# Designing a nanobody against the RNA-binding protein KhpA

The target is KhpA from Candidatus Hydrogenedentes: MIPAAELVDFVVRRLVHHEDELRLETVEEEDGGVIRLTMNQEDVGRVIGRNGRTIKALRTLVSTAAGGSEKAVRVEVAE

The starting nanobody is: EVQLVESGGGLVQAGGSLRLSCVASGITKKLGLSAWYRQPPGNERDWVATIHGSWIDYADSVKGRFTVSRDNAKNTLYLQMNSLEPEDTATYYCWDDYRQIWGQGTLVTVSS

Co-folded model of the target and the binder:
């Protein structure tokens, strides 16, 4: 089982142009764990994608690779 | 509990303008990635625009005519719609991606 945060970090570093500004934190909220990404604003669109399609794909990949955990893992881009 | 409530819809003549609002109420966490969608009568819900901070993206059919914006102090998402066409007739919904919730919708009717 791959920790979700490590997978997200790996994938997102391949999408961004400013790796040195990428920050990842894991927080626990009332609906479960959240992986929060902070990045250079120039990279936000690369991670979100048109109509959110890229970040939706990332969430699906993480959920699948983590073995379909019952606890939903959210991925959000910080503002 | 967070709820999204759209307002500002109505009847407008082609070429006119409307400004839609979407107010998030409930627990005070900020809106995250937010979007506008619309559902024309008898059709599927279509994406209109997405906003996340200063990053904004539009569907090609509304680019140049619609402007999305957000007032974080009021937890309100806006959609300024100019040069409206009859094809813009739809129920407009706001979307909060972080919480995966929809608003109830506001009807916009554009008459020719």
């Amino acid at each position: 089982m791959i920790p979700a945060a490590e997978l997200v970090d790996f994938v997102v570093r391949r999408l961004v142009h400013h790796e040195d500004e990428l920050r990842l934190e894991t927080v626990e909220e009332e609906d479960g764990g959240v992986i929060r990404l902070t990045m250079n604003q120039e990279d936000v669109g690369r991670v979100i994608g048109r109509n959110g399609r890229t970040i939706k794909a990332l969430r699906t990949l993480v959920s699948t690779a983590a073995g379909g955990s019952e606890k939903a893992v959210r991925v959000e881009v910080a503002e | 509990e967070v709820q999204l409530v759209e307002s500002g819809g109505g009847l407008v003549q082609a070429g006119g303008s409307l400004r839609l609002s979407c107010v998030a109420s409930g627990i005070t966490k900020k809106l995250g990635l937010s979007a506008w969608y619309r559902q024309p009568p008898g059709n599927e819900r279509d994406w209109v625009a997405t906003i996340h901070g200063s990053w904004i993206d539009y569907a090609d059919s509304v680019k140049g005519r619609f402007t999305v914006s957000r007032d974080n102090a009021k937890n309100t998402l806006y959609l300024q719609m100019n040069s409206l066409e009859p094809e813009d007739t739809a129920t407009y919904y706001c979307w909060d991606d972080y919480r995966q919730i929809w608003g109830q919708g506001t009807l916009v009717t554009v008459s020719s």

The site has a hydrophobic patch, formed by the target's helical Val44 and Ile48 and strand residue Val77, which the binder covers with His52 and Trp55 of CDR2. The target's loop residue Arg50 pairs with binder Asp57 and Asp60. In CDR3, binder Asp97 pairs with the target's helical Arg59, while binder Tyr98 lies against a target strand at Arg74 and Glu76.

All structures and binding outcomes here are computed predictions, not measurements. Each variant is compared with the baseline, the best design so far, and its swaps are kept only if it becomes the new baseline. Numbering runs sequentially along each chain rather than by an antibody scheme, and residues belong to the binder unless marked as the target's.

## The CDR2 and CDR3 contacts

Do Thr50→Ser, Trp55→Tyr and Tyr98→Phe make a better or a worse predicted binder? Neither; it stays comparable.

Position 50 makes no lasting contact with either side chain. Tyr55 covers target Val44, Gly45 and Ile48 as tryptophan does, and adds a hydrogen bond to the backbone of target Gly49. Phe98 gives up hydrogen bonds to target Glu29 and Arg74 but reaches target Val34. Keeping both rings aromatic may preserve enough packing to leave the balance unchanged.

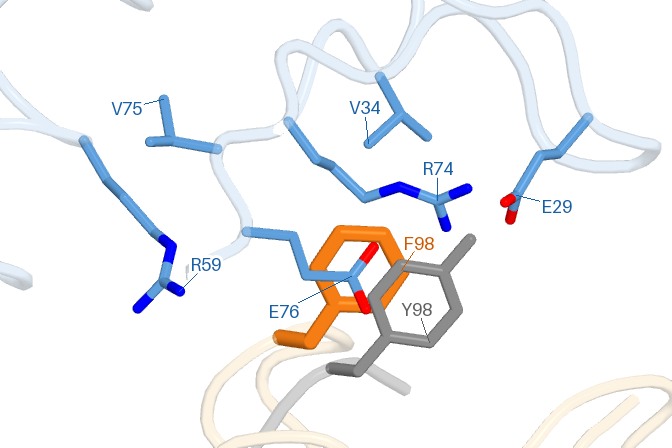
Tyr98→Phe is shown near target Glu29, Val34, Arg74 and Glu76, with the old side chain gray, the new one orange and target residues blue. Throughout, dashed lines are the polar contacts of just the one model drawn; the text follows the consensus of the predictions, so the two can differ.

In which direction do Ser54→Pro and Ala59→Leu push predicted binding? Downward.

In the baseline, Ser54 hydrogen-bonds to target Gln41 and Ala59 grazes target Arg50. The variant has no reliably modelled position on the target, so its contacts are unknown. Proline may distort CDR2, or leucine may crowd the arginine.

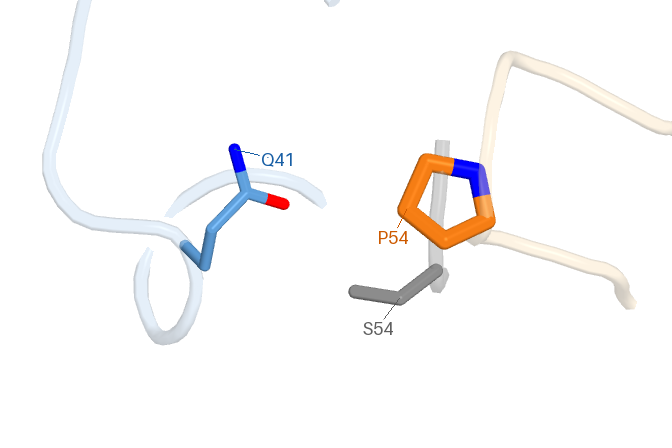
Ser54→Pro is shown beside target Gln41.

Do His52→Arg and Ala59→Trp improve predicted recognition of the target? No, it worsens greatly.

His52 rests against target Ile48, Val77 and Glu79 and hydrogen-bonds to the neighbouring backbone. No dependable complex emerges for the variant. A long, charged arginine plausibly suits this partly hydrophobic spot poorly, though added bulk at position 59 is again a suspect.

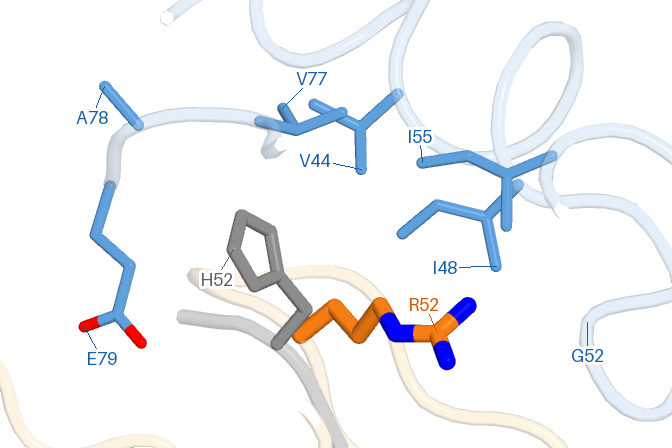
His52→Arg is overlaid on the baseline pose, among target Val44, Ile48, Val77 and Glu79.

## Around the target's Arg50 and Arg59

Where do Asp57→Gln, Asp97→Tyr and Arg99→Asp together belong: stronger predicted binder, weaker, or no change? Weaker, by a wide margin.

The swaps remove the charges that pair Asp57 with target Arg50 and Asp97 with target Arg59, whereas Arg99 only brushes target Arg74. The variant cannot be placed with confidence, so lost charge pairing is a likely explanation but an unproven one.

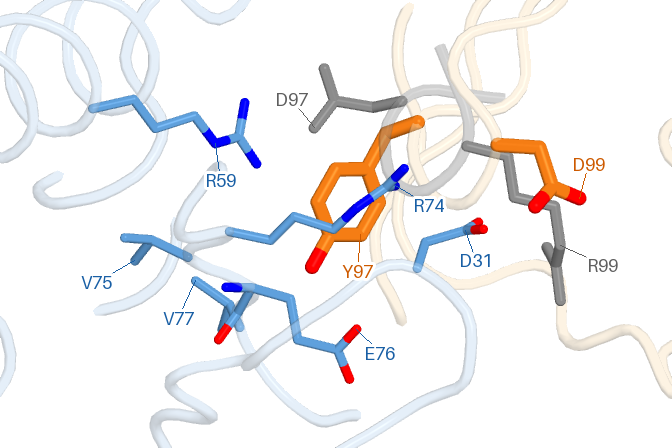
Asp97→Tyr and Arg99→Asp are overlaid on the baseline pose, near target Asp31, Arg59 and Arg74.

Which is expected to bind more tightly, the variant with Asp97→Glu and Gln100→His or the baseline? Neither; they look equivalent.

Glu97 keeps the salt bridge to target Arg59, and its longer chain also meets target Lys56. His100 lies against that arginine and hydrogen-bonds to it, where glutamine hardly reaches. These gains may be offset elsewhere, as His52 loses its hydrogen bond to target Ala78 and Tyr98 its bond to target Glu29.

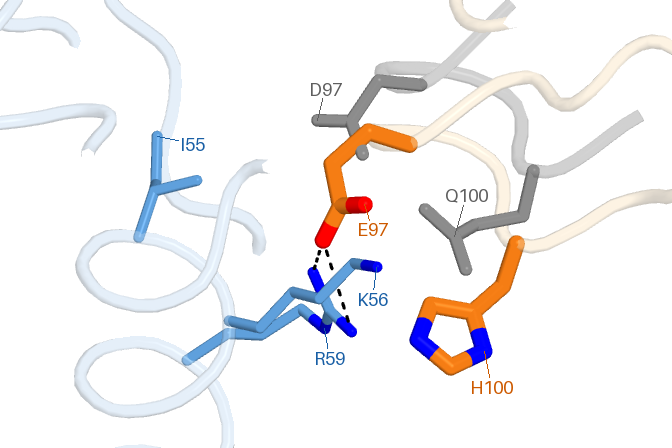
Asp97→Glu and Gln100→His are shown with target Ile55, Lys56 and Arg59.

Does predicted binding rise after Asp57→Tyr, Tyr58→Arg and Asp97→Gln? No, it falls sharply.

The same acids disappear again, and the modelled complex is unreliable. Tyr58 holds target Arg50 through its backbone, which arginine could also do, but the swap may put a positive charge near that target residue just as its partner Asp57 is removed.

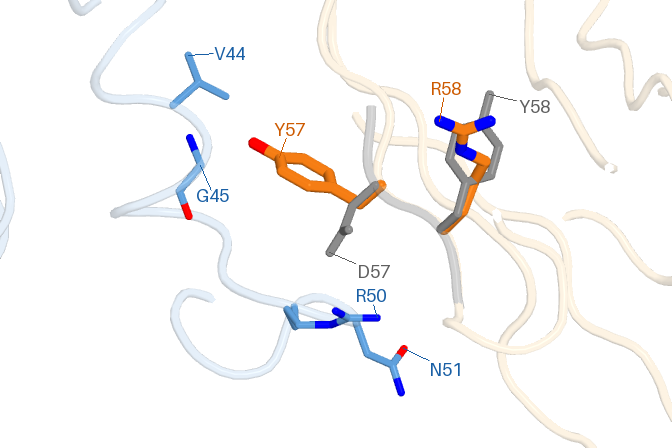
Asp57→Tyr and Tyr58→Arg are overlaid on the baseline pose, near target Arg50 and Asn51.

Is the predicted binder better or worse with Ser54→Asn, Asp97→Trp and Arg99→Lys? Neither; it remains comparable.

Asn54 lets go of target Gln41. Trp97 forfeits the salt bridge but lies against target Gly52 and Lys56, and its backbone hydrogen-bonds to target Arg59. Lys99 pairs with target Asp31, though it also sits near the like-charged target Arg74. An acid at position 97 is therefore dispensable in this combination, which shifts suspicion for the earlier large drops toward the loss of Asp57.

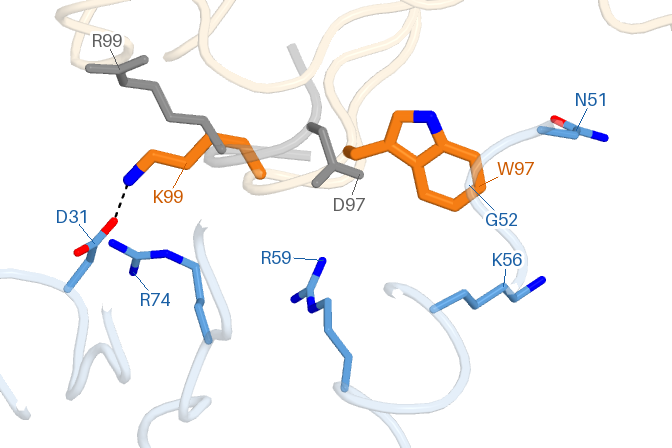
Asp97→Trp and Arg99→Lys are shown with target Asp31, Gly52, Lys56, Arg59 and Arg74.

## The hydrophobic patch and CDR1

Which way do His52→Val and Trp55→His move predicted binding? Downward.

Both original residues cover the hydrophobic patch, with Trp55 spread over the target helix at Val44, Gly45 and Ile48. Each replacement is smaller, and histidine is more polar than tryptophan. Poorer coverage is a reasonable inference, although the variant's placement is too uncertain to confirm it.

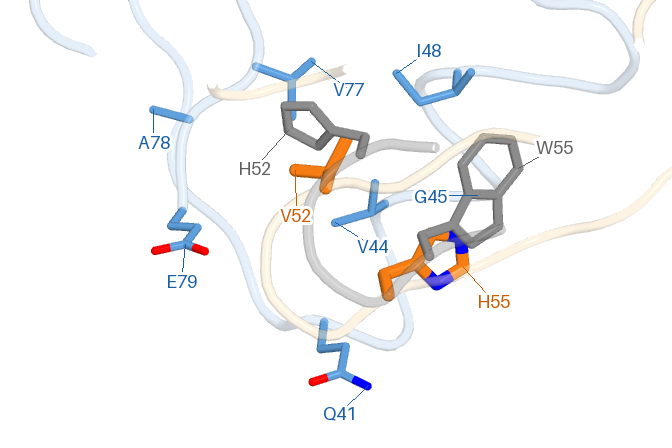
His52→Val and Trp55→His are shown with target Val44, Gly45, Ile48 and Val77.

Do Lys29→Tyr, Leu31→Asn and Gly53→Arg confer better modelled recognition? No, recognition worsens.

Lys29 has no persistent partner in the baseline, and Leu31 and Gly53 only skim target Glu79. With no trustworthy pose for the variant, contacts explain little. Replacing a hydrophobic leucine or a flexible glycine might alter the shape of the loops.

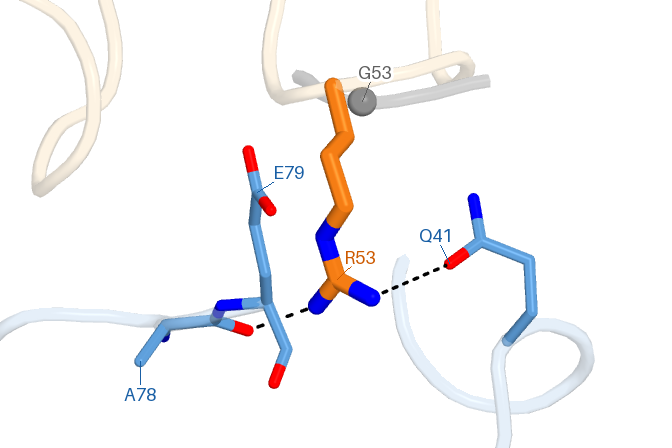
Gly53→Arg is shown near target Gln41, Ala78 and Glu79.

Which bin fits Ile27→Lys, His52→Ile and Asp57→Ser: stronger predicted binder, weaker, or no change? Much weaker.

Ile27 makes no steady contact, but isoleucine at position 52 cannot reproduce histidine's side-chain hydrogen bonds, and serine cannot form a salt bridge with target Arg50. The variant finds no convincing pose. Once more a large drop accompanies the removal of Asp57, though the other swaps could share the blame.

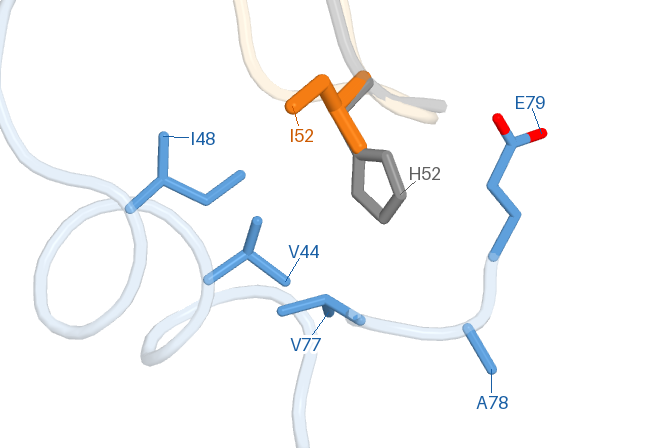
His52→Ile is overlaid on the baseline pose, among target Val44, Ile48, Val77 and Ala78.

Between the baseline and the variant with Lys29→Arg and Gly32→Gln, which is predicted to bind more tightly? The variant, which becomes the new baseline.

Gly32 scarcely reaches target Glu79, whereas glutamine supplies a side chain that rests against it. Position 29 shows no stable contact before or after, and His52 loses its hydrogen bond to the backbone of target Ala78. The added packing is the visible candidate for the gain, but the swaps are not tested separately.

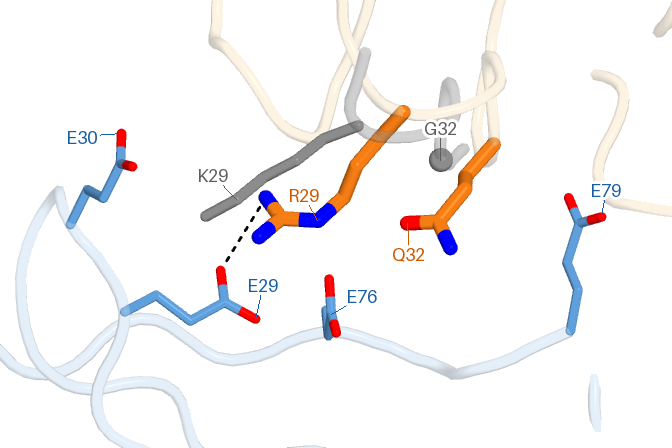
Lys29→Arg and Gly32→Gln are shown with target Glu29, Glu30, Glu76 and Glu79.

Does computed binding rise after Lys30→Pro, His52→Leu and Tyr98→Phe? Yes, it rises, and all three swaps join the baseline.

Leu52 gives up histidine's hydrogen bond to target Val77 and its contact with target Ile48, settling against target Val44, Val77, Ala78 and Glu79. Nearby, Gln32 now meets target Ala78 and hydrogen-bonds to the backbone of target Glu79. Phe98 trades a hydrogen bond with target Glu29 for added packing on target Val34 and Arg74. Pro30 has no regular partner but might stiffen CDR1.

Better nonpolar fit is a plausible reading, although Phe98 has already appeared in a neutral variant. Valine and isoleucine at position 52 appear in poorer variants, so either leucine's shape matters or their accompanying swaps do the harm.

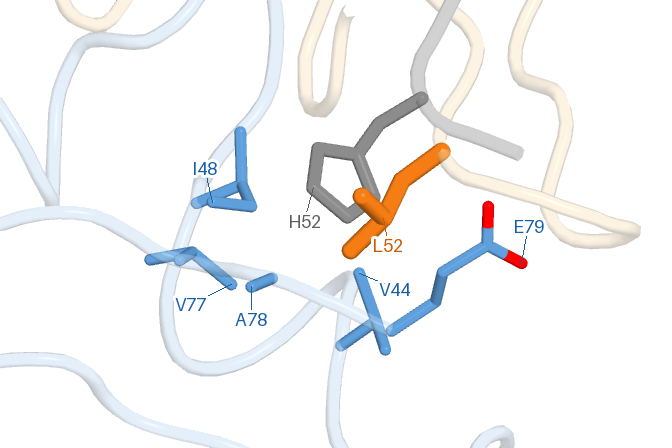
His52→Leu is shown among target Val44, Ile48, Val77, Ala78 and Glu79.

## In and around the three binding loops

Does Ile56→Thr give a better or a worse predicted binder? Neither; it stays comparable.

Although its neighbours Trp55 and Asp57 engage the target, position 56 makes no sustained contact as either residue. Threonine also keeps isoleucine's branching near the backbone, which may help it substitute. The baseline retains isoleucine.

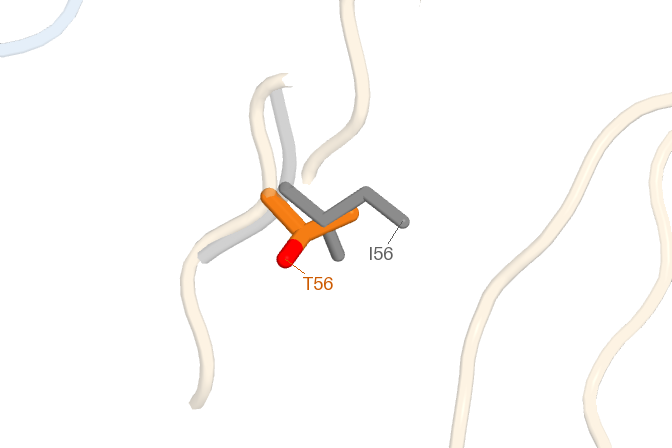
Ile56→Thr is shown, with no target residue close enough to draw.

In which direction does Gln100→Tyr push expected binding? Downward.

Glutamine and tyrosine both make only glancing contact with target Arg59, so the larger ring gains no new partner. The loss belongs to this swap alone, but the contacts do not explain it.

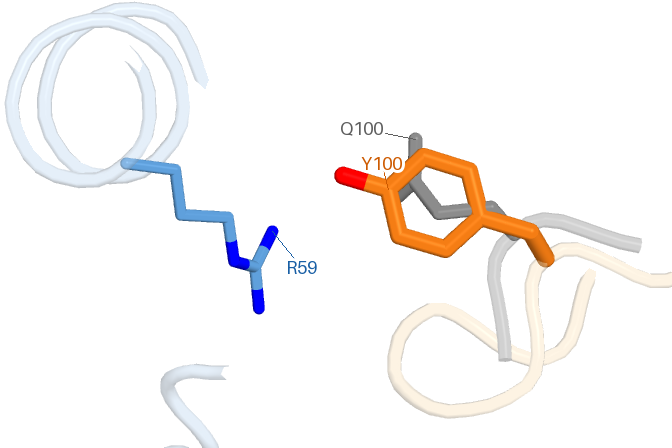
Gln100→Tyr is shown beside target Arg59.

Does Gly53→Arg on its own improve predicted recognition? No, recognition worsens.

Arginine lies against target Glu79, which glycine hardly touches, but forms no salt bridge despite the opposite charges. Glycine's small size or backbone freedom may be worth more to CDR2 than the added contact. That also fits the earlier decline of a variant containing this swap.

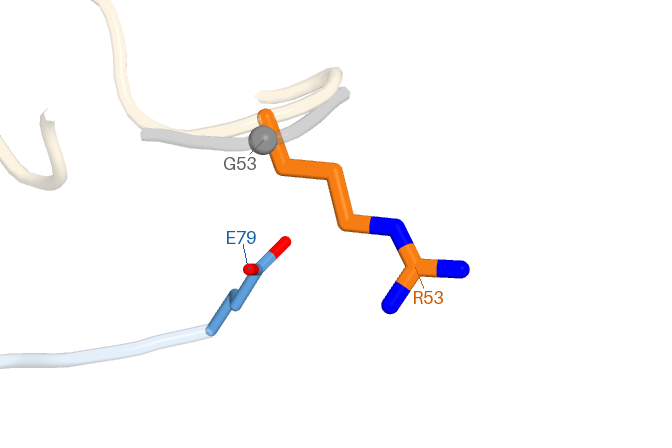
Gly53→Arg is shown beside target Glu79.

How should Gln32→Gly, Ser34→Ala and Leu52→His be classed: stronger predicted binder, weaker, or no change? Weaker.

Returning to glycine removes the packing on target Ala78 and the hydrogen bond to the backbone of target Glu79. His52 regains target Ile48 and its hydrogen bond to target Val77, but lacks leucine's contact with target Ala78. Position 34 stays without a partner. The result supports Gln32 and Leu52 together, without separating them or excluding an effect of Ala34.

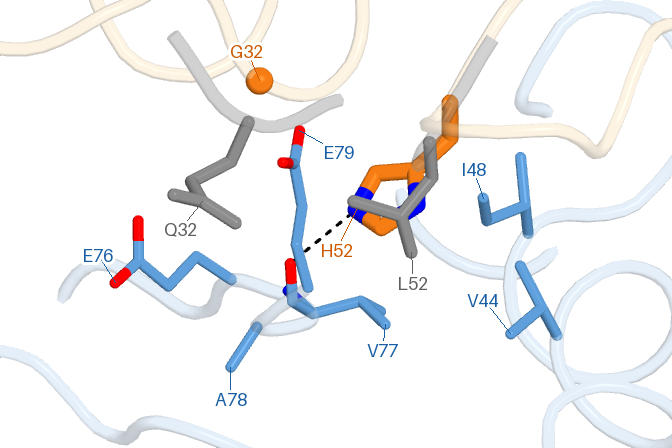
Leu52→His and Gln32→Gly are shown with target Val44, Ile48, Val77, Ala78 and Glu79.

Which has the tighter modelled binding, the variant with Asp97→Arg and Phe98→Trp or the baseline? The baseline, by far.

Arg97 puts a positive charge where aspartate pairs with target Arg59, inviting a repulsion that the tolerated glutamate and tryptophan avoid. Trp98 may also be too large for phenylalanine's place against target Val34, Arg74 and Glu76. Both ideas are inferences, since the variant has no credible docked arrangement.

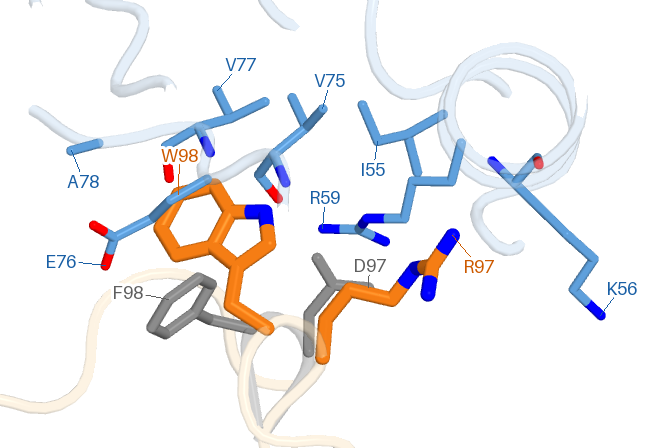
Phe98→Trp and Asp97→Arg are overlaid on the baseline pose, near target Lys56, Arg59, Val75 and Glu76.

Does predicted binding rise after Ser54→Gly? No, it stays flat.

In this baseline Ser54 only brushes target Gln41, and glycine hydrogen-bonds to that residue through its backbone. The serine side chain seems to contribute little, as the neutral variant containing Asn54 also suggests. Serine stays in the baseline.

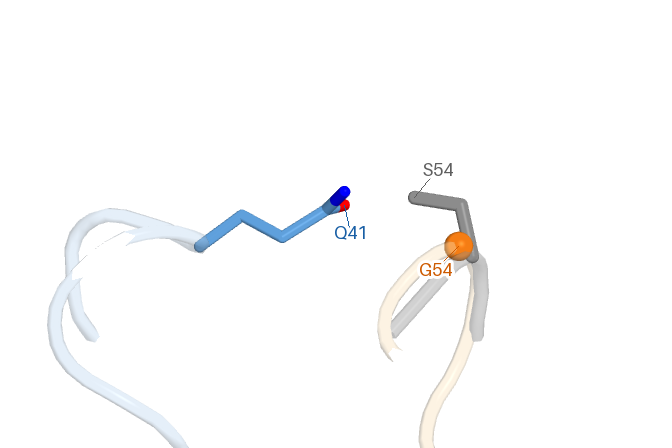
Ser54→Gly is shown beside target Gln41.

Does Ser34→Gln make a better or a worse predicted binder? A better one, and it becomes the baseline.

Neither residue keeps contact with the target, and Arg70 even loses its salt bridge to target Glu79. The gain belongs to this swap, yet the contacts do not account for it. Glutamine might support the binding loops from within the nanobody.

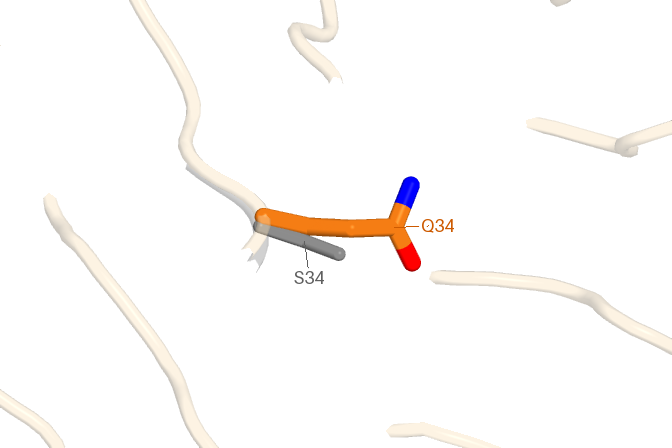
Ser34→Gln is shown, with no target residue near enough to draw.

## The whole interface

The best design overall is: EVQLVESGGGLVQAGGSLRLSCVASGITRPLQLQAWYRQPPGNERDWVATILGSWIDYADSVKGRFTVSRDNAKNTLYLQMNSLEPEDTATYYCWDDFRQIWGQGTLVTVSS

It carries Lys29→Arg, Lys30→Pro, Gly32→Gln, Ser34→Gln, His52→Leu and Tyr98→Phe. It is predicted to bind far better than the starting nanobody, and its interface is modelled with confidence. In this complex Arg29 forms salt bridges with target Glu29 and Glu76, while lying near the like-charged target Arg36. Those bridges are absent when the swap first appears, so their contribution is uncertain.

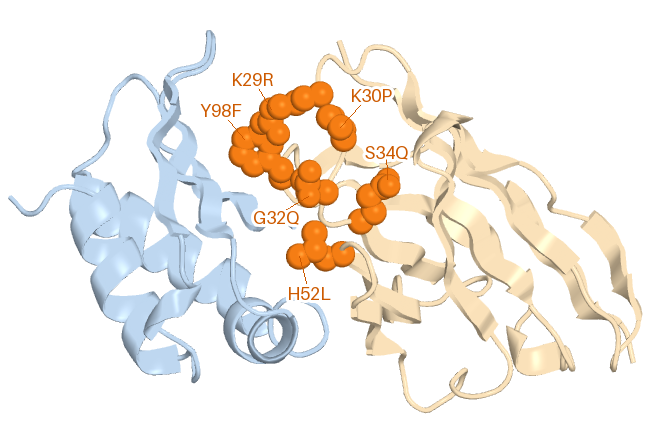
The final complex is shown with the target pale blue, the binder pale orange and the side chains that differ from the start as orange spheres.

The predictions favor a binder that covers KhpA's nonpolar surfaces with well-fitted side chains. That means leucine at position 52 against target Val44, Val77 and Ala78, a large aromatic ring at 55 on the target helix, and phenylalanine at 98 on the target strands. Glutamine at 32 extends the interface to the backbone of target Glu79, and glutamine at 34 appears to help indirectly.

They also favor acids facing the target's arginines. Asp57 and Asp60 pair with target Arg50, and every variant lacking Asp57 fares far worse, though none isolates it. Position 97, opposite target Arg59, is more forgiving, accepting glutamate or even tryptophan alongside other swaps. Positions 54 and 56 tolerate modest changes.

The clearest swaps to avoid are arginine at 53 and tyrosine at 100, each of which lowers predicted binding alone. Arginine at 52 or 97, proline at 54, histidine at 55, bulky residues at 59 and tryptophan at 98 are also suspect, though the evidence against them comes only from combined swaps.